The target is an antitoxin Xre/MbcA/ParS toxin-binding domain-containing protein from Aeromonas, possibly just one domain of it. The site is a largely helical surface of hydrophobic and charged side chains, edged by loops.

Target sequence: MGAHLWIVAGVAPGIIHRLAELMNTDSGLICRLAGISRSTVARKLRIEAPLSISQGTRVYGVVQALDAVLSLHEHDTTRAISWLSRPAWGLGGIAPAEVLTTQMGVLAVVDLVGRIRHGVCV

Starting binder, a 70-residue minibinder: QTPKEKEMARLQRLIILHEIRVELNAARIKLIRESGSGDEAGIQRHKRKIAASLAGIKRLKAAYERVKNA

Backbone model:
Amino acid sequence: MGAHLWIVAGVAPGIIHRLAELMNTDSGLICRLAGISRSTVARKLRIEAPLSISQGTRVYGVVQALDAVLSLHEHDTTRAISWLSRPAWGLGGIAPAEVLTTQMGVLAVVDLVGRIRHGVCV
Amino acid sequence: QTPKEKEMARLQRLIILHEIRVELNAARIKLIRESGSGDEAGIQRHKRKIAASLAGIKRLKAAYERVKNA
Repeated sequence: MGAHLWIVAGVAPGIIHRLAELMNTDSGLICRLAGISRSTVARKLRIEAPLSISQGTRVYGVVQALDAVLSLHEHDTTRAISWLSRPAWGLGGIAPAEVLTTQMGVLAVVDLVGRIRHGVCV
Repeated sequence: QTPKEKEMARLQRLIILHEIRVELNAARIKLIRESGSGDEAGIQRHKRKIAASLAGIKRLKAAYERVKNA
């Protein structure tokens, strides 16, 4: 059942917990990646309110980055999460996990993954 | 995690991406309509993106069930 009907409902806050389960991690990490406080997610779940437009946009970007990073690490969730947490030379020494709250940061991480995967081609 | 479980998780993440994309495009149509700009071409672009994502979700859910039942 689509609790978030595409016309009126908005992005369901439960998506945070679904992503945590898919990544075999706690929802706190997903919250941190998307820049949404745990208390906000908990409240919106309780009152059955959708994420805001900006929150939904940030979750979309987080999933884009997670798919790229998982592909790089052969879908090993532990390695993907570890990679996100380490400072990256290609990001000027900033950890990828710190930049996923902006669209530019998401694109930078996806681009970095692409460069690593095809390093011999660039 | 088994290859089957990895593929099911990948398909679920892709479905989530498309679900979010539908919602974001719907919100942008609402903003255009509330602005009074009359940007009908913009509304049609967002509608086409929604239709494409809905078709993608249908295909991805069918693929998920195929993998689940394999």

None of these binders has been made or assayed, so every structure and outcome is computed. Each mutant is compared with the parent, the best design so far. Changes are always in the binder, and in its first helix unless noted.

## Mutant 1

Does I16F/E19Q/E23L improve affinity for the target?

Prediction: No, affinity drops sharply. In the parent, Ile16 rests on target Ile15 and Arg18, Glu19 forms a salt bridge with that arginine, and Glu23 hydrogen-bonds to the target's Val11 backbone. The mutant has no reliable pose, and the three changes cannot be judged separately.

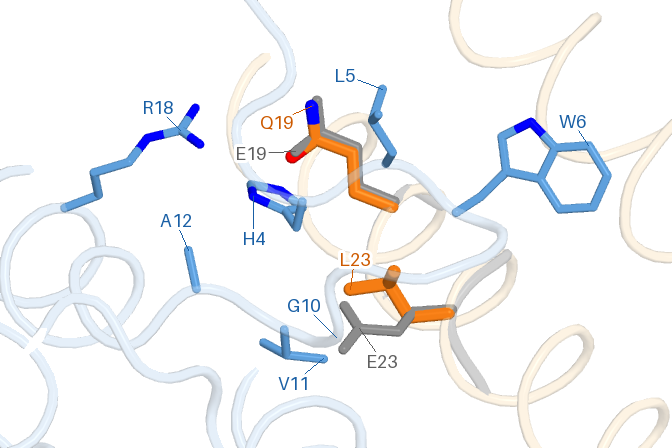
E23L and E19Q overlaid on the parent's pose near target Val11 and Arg18, with old side chains gray, new ones orange and target residues blue. Dashes in these pictures mark polar contacts in a single prediction; the discussion ignores those that don't recur across predictions.

## Mutant 2

Might E19L be expected to bind more poorly?

Prediction: Yes, poorer binding is expected. Leucine cannot keep Glu19's salt bridge to target Arg18, and the model cannot place the binder with confidence. The cost may lie less in losing the charge than in putting a nonpolar group beside an arginine.

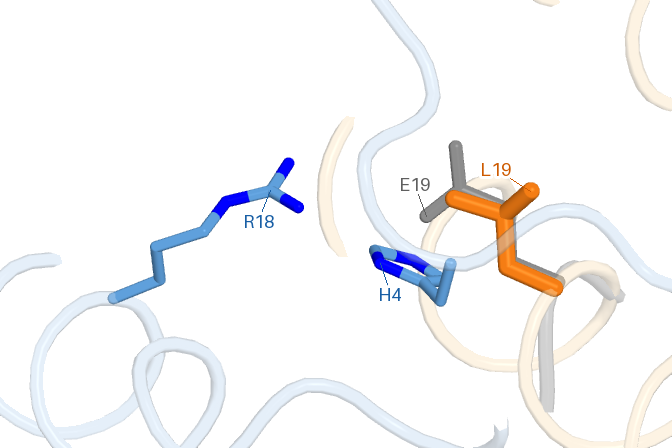
E19L overlaid near target His4 and Arg18.

## Mutant 3

What impact does L17A have on binding strength?

Prediction: Binding strength decreases greatly. Leu17 nestles against target Tyr60, Val63 and Gln64. Alanine is probably too short to fill that space, and no dependable pose emerges.

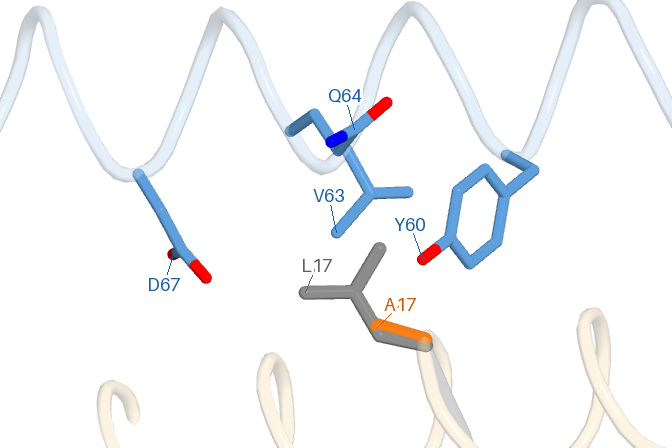
L17A overlaid near target Tyr60, Val63 and Gln64.

## Mutant 4

How does I20S change binding?

Prediction: It erodes binding severely. Ile20 sits among target Val11, Ile15 and Tyr60. A small, polar serine likely leaves this hydrophobic patch uncovered, and the binder's placement becomes uncertain.

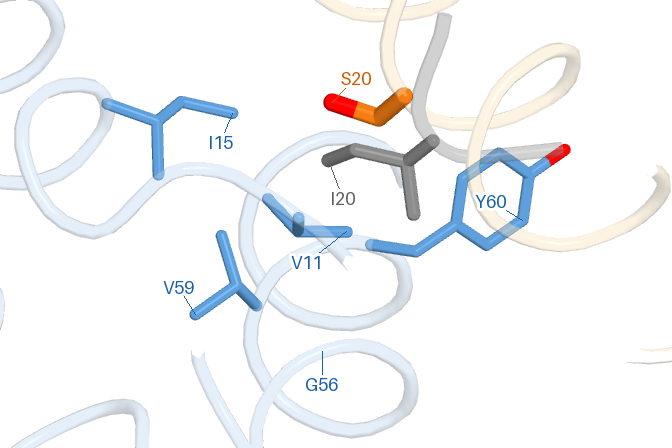
I20S among target Val11, Ile15, Val59 and Tyr60.

## Mutant 5

Could you tell me whether I16M/R21P/L24N improves affinity?

Prediction: No, affinity falls steeply. The changes replace Ile16, Arg21 with its hydrogen bond to target Tyr60, and Leu24, which lies on target Thr57 and Tyr60. No convincing pose remains. Proline may break the helix and asparagine may spoil the packing, but neither is tested alone.

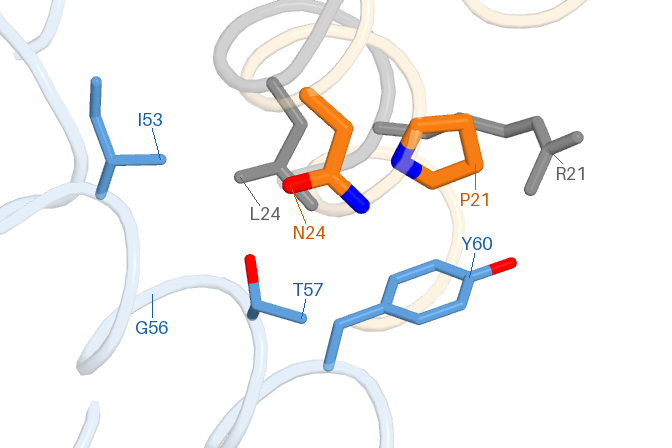
L24N and R21P overlaid near target Thr57 and Tyr60.

## Mutant 6

Might V22A weaken binding?

Prediction: No; binding should be similar. Neither valine nor alanine makes lasting contact with the target here, which probably explains the tolerance. The binder shifts, bringing its Arg13 against target Leu22.

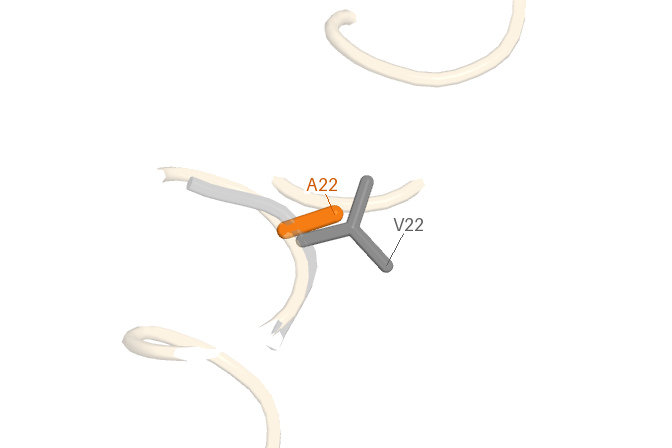
V22A, with the parent laid onto the new pose and no target residue close enough to draw.

## Mutant 7

How does V22M affect binding strength?

Prediction: Binding strength is essentially unaffected. Methionine also finds no steady partner. In a shifted pose, binder Ile16 meets target Leu22, Leu17 meets target Asp67, and Arg28 hydrogen-bonds to target Thr57. Glu19 loses its salt bridge, suggesting that this pairing is dispensable.

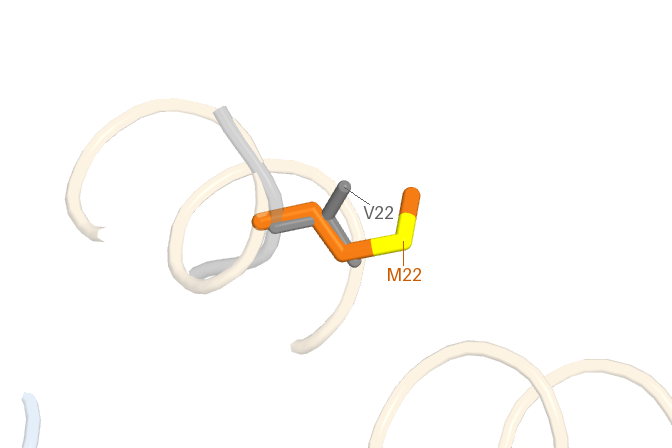
V22M, with the parent laid onto the new pose and no target residue close enough to draw.

## Mutant 8

Briefly, what does Q1H/E23L/L54W do to binding?

Prediction: It erodes binding. Gln1, in a loop, only grazes target His75, and Leu54, in the second helix, has no regular contact. Glu23 lies on target Gly10 and Val11, so leucine there is again a suspect, but the pose is unreliable and the cause is not isolated.

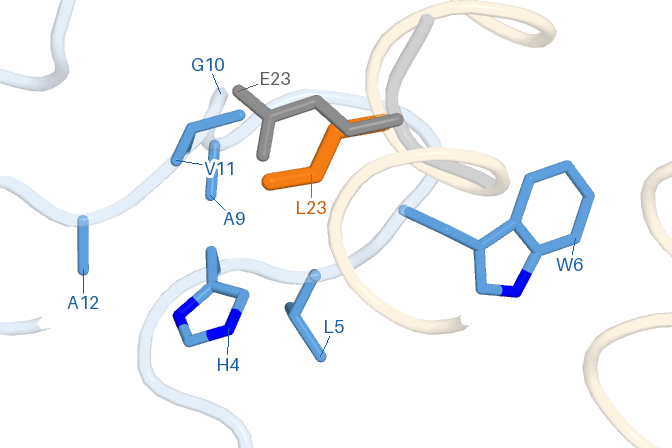
E23L overlaid near target Gly10, Val11 and Ala12.

## Mutant 9

Does K6Q raise affinity?

Prediction: No, affinity is steady. Lys6 hydrogen-bonds to the backbone of target Glu74 and touches target His75; glutamine does neither. The binder shifts, setting Arg13 against target Leu22 and His46 against target Tyr60, which may compensate.

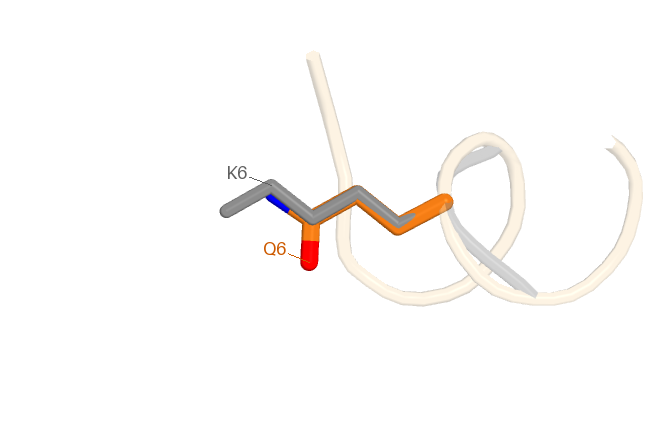
K6Q, with the parent laid onto the new pose and no target residue close enough to draw.

## Mutant 10

Might R13D be expected to bind less well?

Prediction: Yes, far poorer binding is expected. Arg13 forms a salt bridge with target Asp67 and leans on target Leu70. Aspartate is shorter and probably repels Asp67, and the model finds no trustworthy pose.

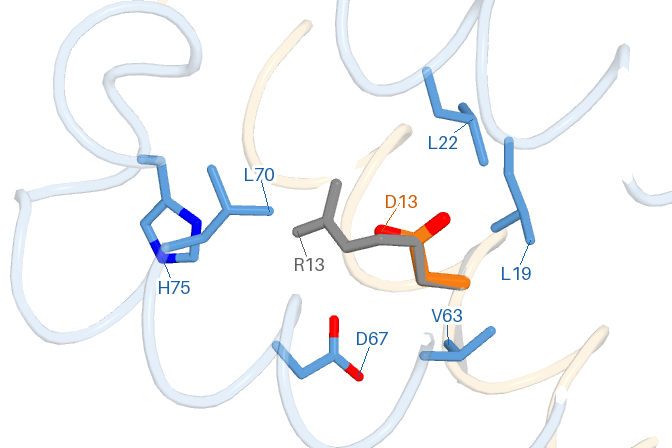
R13D overlaid near target Asp67, Leu70 and His75.

## Mutant 11

What is the impact of L24F on binding strength?

Prediction: Binding strength decreases. Leu24 fits against target Thr57 and Tyr60, whereas the mutant has no well-defined pose. Phenylalanine is hydrophobic too, so its bulky, rigid ring is the likely difficulty.

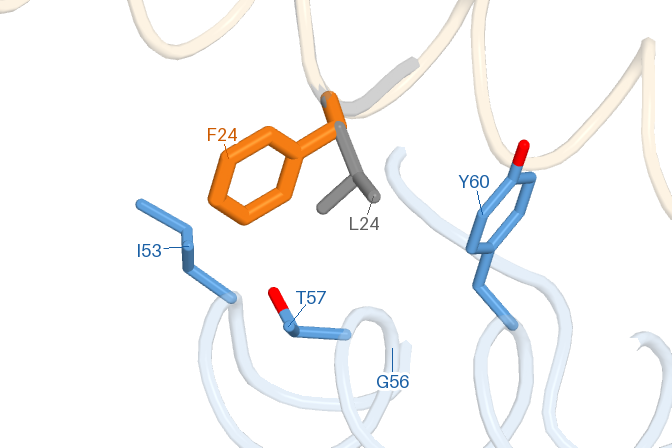
L24F overlaid near target Gly56, Thr57 and Tyr60.

## Mutant 12

How, in short, does A27M change binding?

Prediction: It leaves binding about as is. Ala27 touches target Ile53, while methionine reaches target Val11 instead, apparently an even trade. As the pose shifts, binder Arg13 gains target Leu22 and Glu19 again loses its salt bridge.

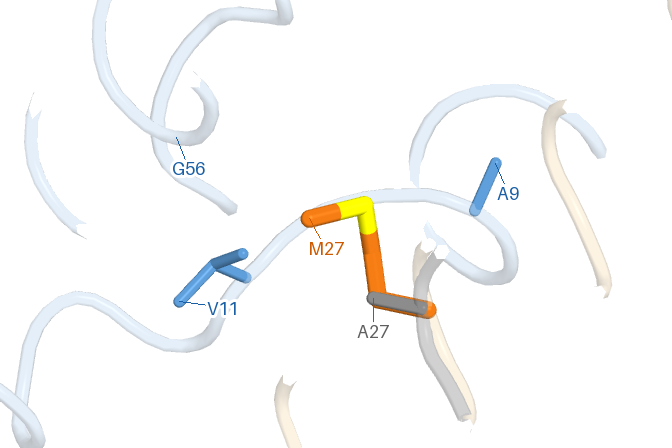
A27M near target Ala9, Val11 and Gly56, with the parent laid onto the new pose.

## Mutant 13

Could you tell me whether A9F/E19Q/E23G improves affinity?

Prediction: Yes, affinity improves greatly. Ala9 had no steady contact, but Phe9 lies against target Leu22. Gln19 gives up the salt bridge, and Gly23 only brushes target Gly10 and Val11, without the old hydrogen bond. Binder Ile16 gains target Leu19, while Leu24 and Arg28 gain target Ile53.

The ring may add hydrophobic burial, and glycine may let the helix settle closer, though no single change can be credited. This mutant becomes the parent.

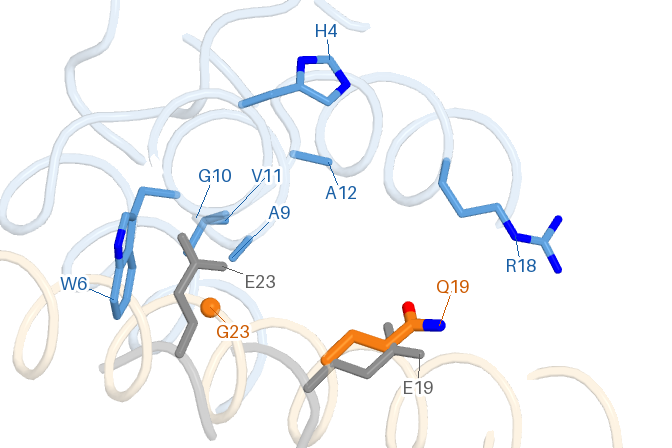
E23G and E19Q near target Gly10, Val11 and Arg18.

## Mutant 14

Might V22T/A26P/I29L bind more poorly?

Prediction: Yes, much poorer binding is expected. Val22 and Ile29 have no steady target contacts in the parent, while Ala26 touches target Ala9. The mutant cannot be placed reliably. Proline, lacking the backbone NH that a helix needs, is the likeliest cause, but it is not tested alone.

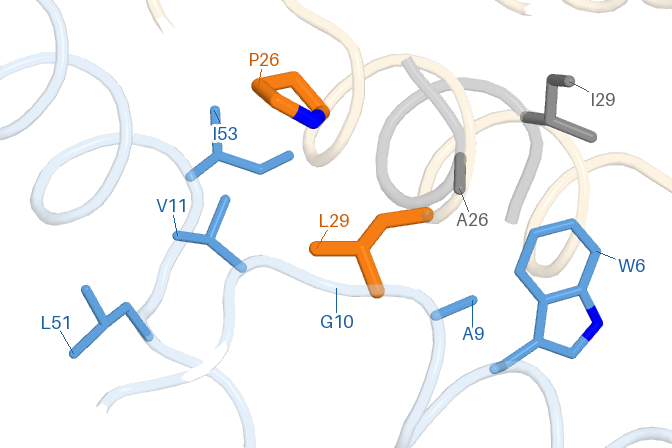
A26P and I29L overlaid near target Ala9, Leu51 and Ile53.

## Mutant 15

How does Q12E affect binding strength?

Prediction: Binding strength decreases sharply. Gln12 rests on target Leu22; glutamate loses that contact, and the binder adopts a different pose. The two side chains are similar in shape, so a negative charge beside this hydrophobic residue is probably the problem.

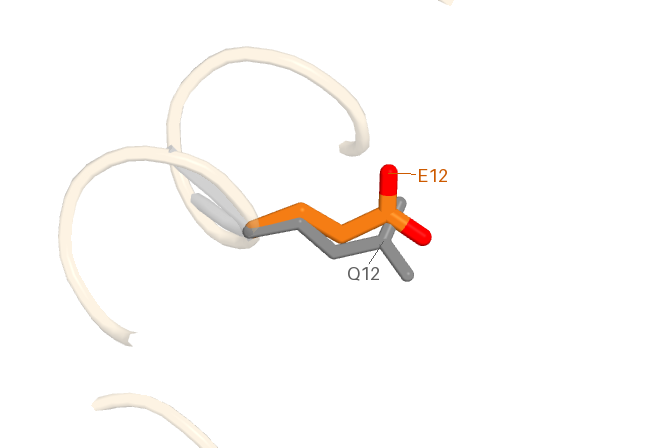
Q12E, with the parent laid onto the new pose and no target residue close enough to draw.

## Mutant 16

What does R28D do to binding?

Prediction: It leaves binding much as it is. Arg28 lies against target Ile53, which the shorter aspartate hardly reaches. With no salt bridge at stake, this contact seems to contribute little.

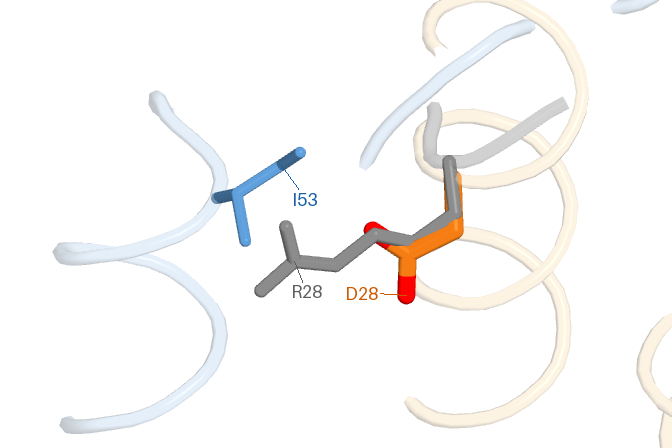
R28D beside target Ile53.

## Mutant 17

Does A27Q improve affinity?

Prediction: Yes, affinity improves. Gln27 keeps alanine's contact with target Ile53, adds target Gly10, and hydrogen-bonds to the backbone of target Leu51, although binder Ile16 loses target Leu19. The amide may supply a polar anchor that methionine, tried on the earlier parent, could not. This mutant becomes the parent.

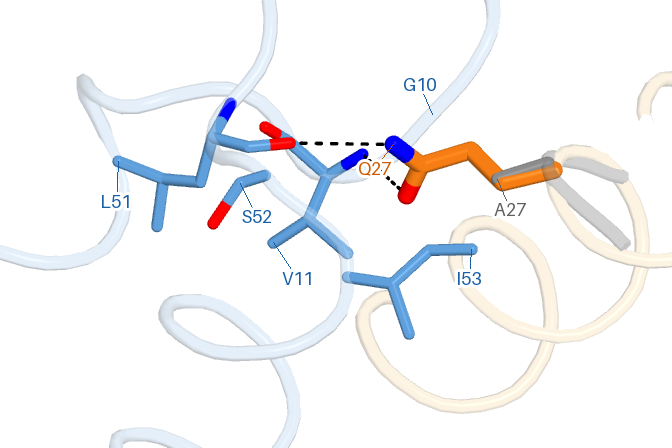
A27Q near target Gly10, Leu51 and Ile53.

## Mutant 18

Might L54V be expected to weaken binding?

Prediction: No; binding should be similar. In this parent, Leu54 in the second helix touches target Trp6. Valine loses that contact, and binder Arg13 loses a hydrogen bond to target His75. Both appear to be minor, and the parent is retained.

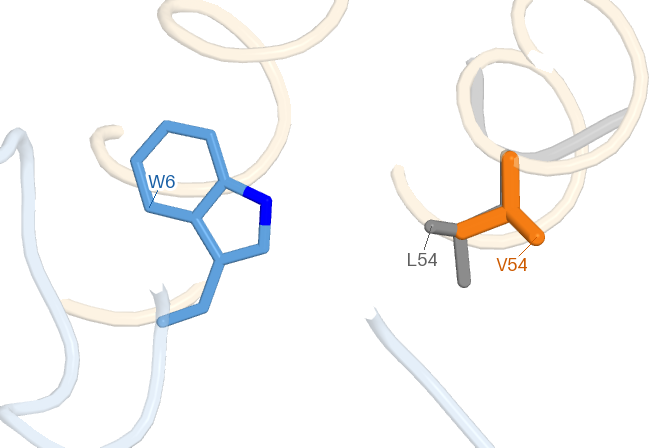
L54V near target Trp6.

## What the target wants

The best design is mutant 17, which carries A9F/E19Q/E23G/A27Q and is predicted, with a confidently modelled interface, to bind far better than the starting binder.

Final sequence: QTPKEKEMFRLQRLIILHQIRVGLNAQRIKLIRESGSGDEAGIQRHKRKIAASLAGIKRLKAAYERVKNA

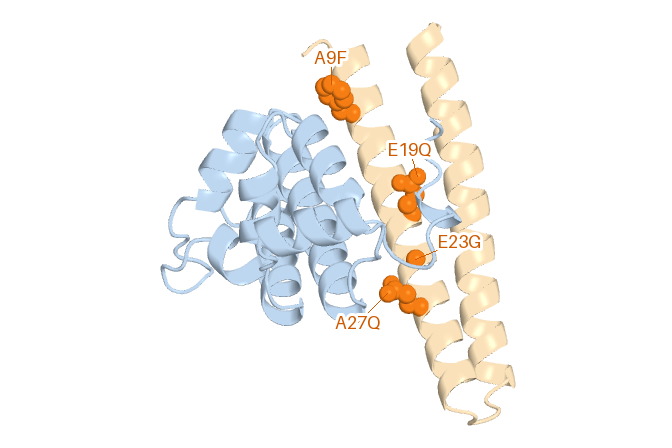
The final complex, with the target pale blue, the binder pale orange and side chains that differ from the start as orange spheres.

The predictions favor a helix with a well-fitted hydrophobic center: Leu17 on target Tyr60 and Val63, Ile20 on target Val11, Ile15, Val59 and Tyr60, and Leu24 on target Val11, Ile53 and Gly56. Binder Ile16 and Arg21 flank these, though neither is changed alone.

Toward one end, they favor positive Arg13 opposite target Asp67 and neutral Gln12 beside target Leu22. Toward the other, they favor Gln27, whose amide can reach the target's Leu51 backbone. Aromatic Phe9, polar Gln19 and tiny Gly23 are favored as a set. Binder positions 6, 22, 28 and 54 tolerate the single changes tried.

The predictions argue against shrinking binder positions 17 or 20, an aromatic ring at 24, leucine at 19, and negative charge at 12 or 13. Leucine at 23 and prolines within the binding helix also look unfavorable, though that evidence comes only from combined changes.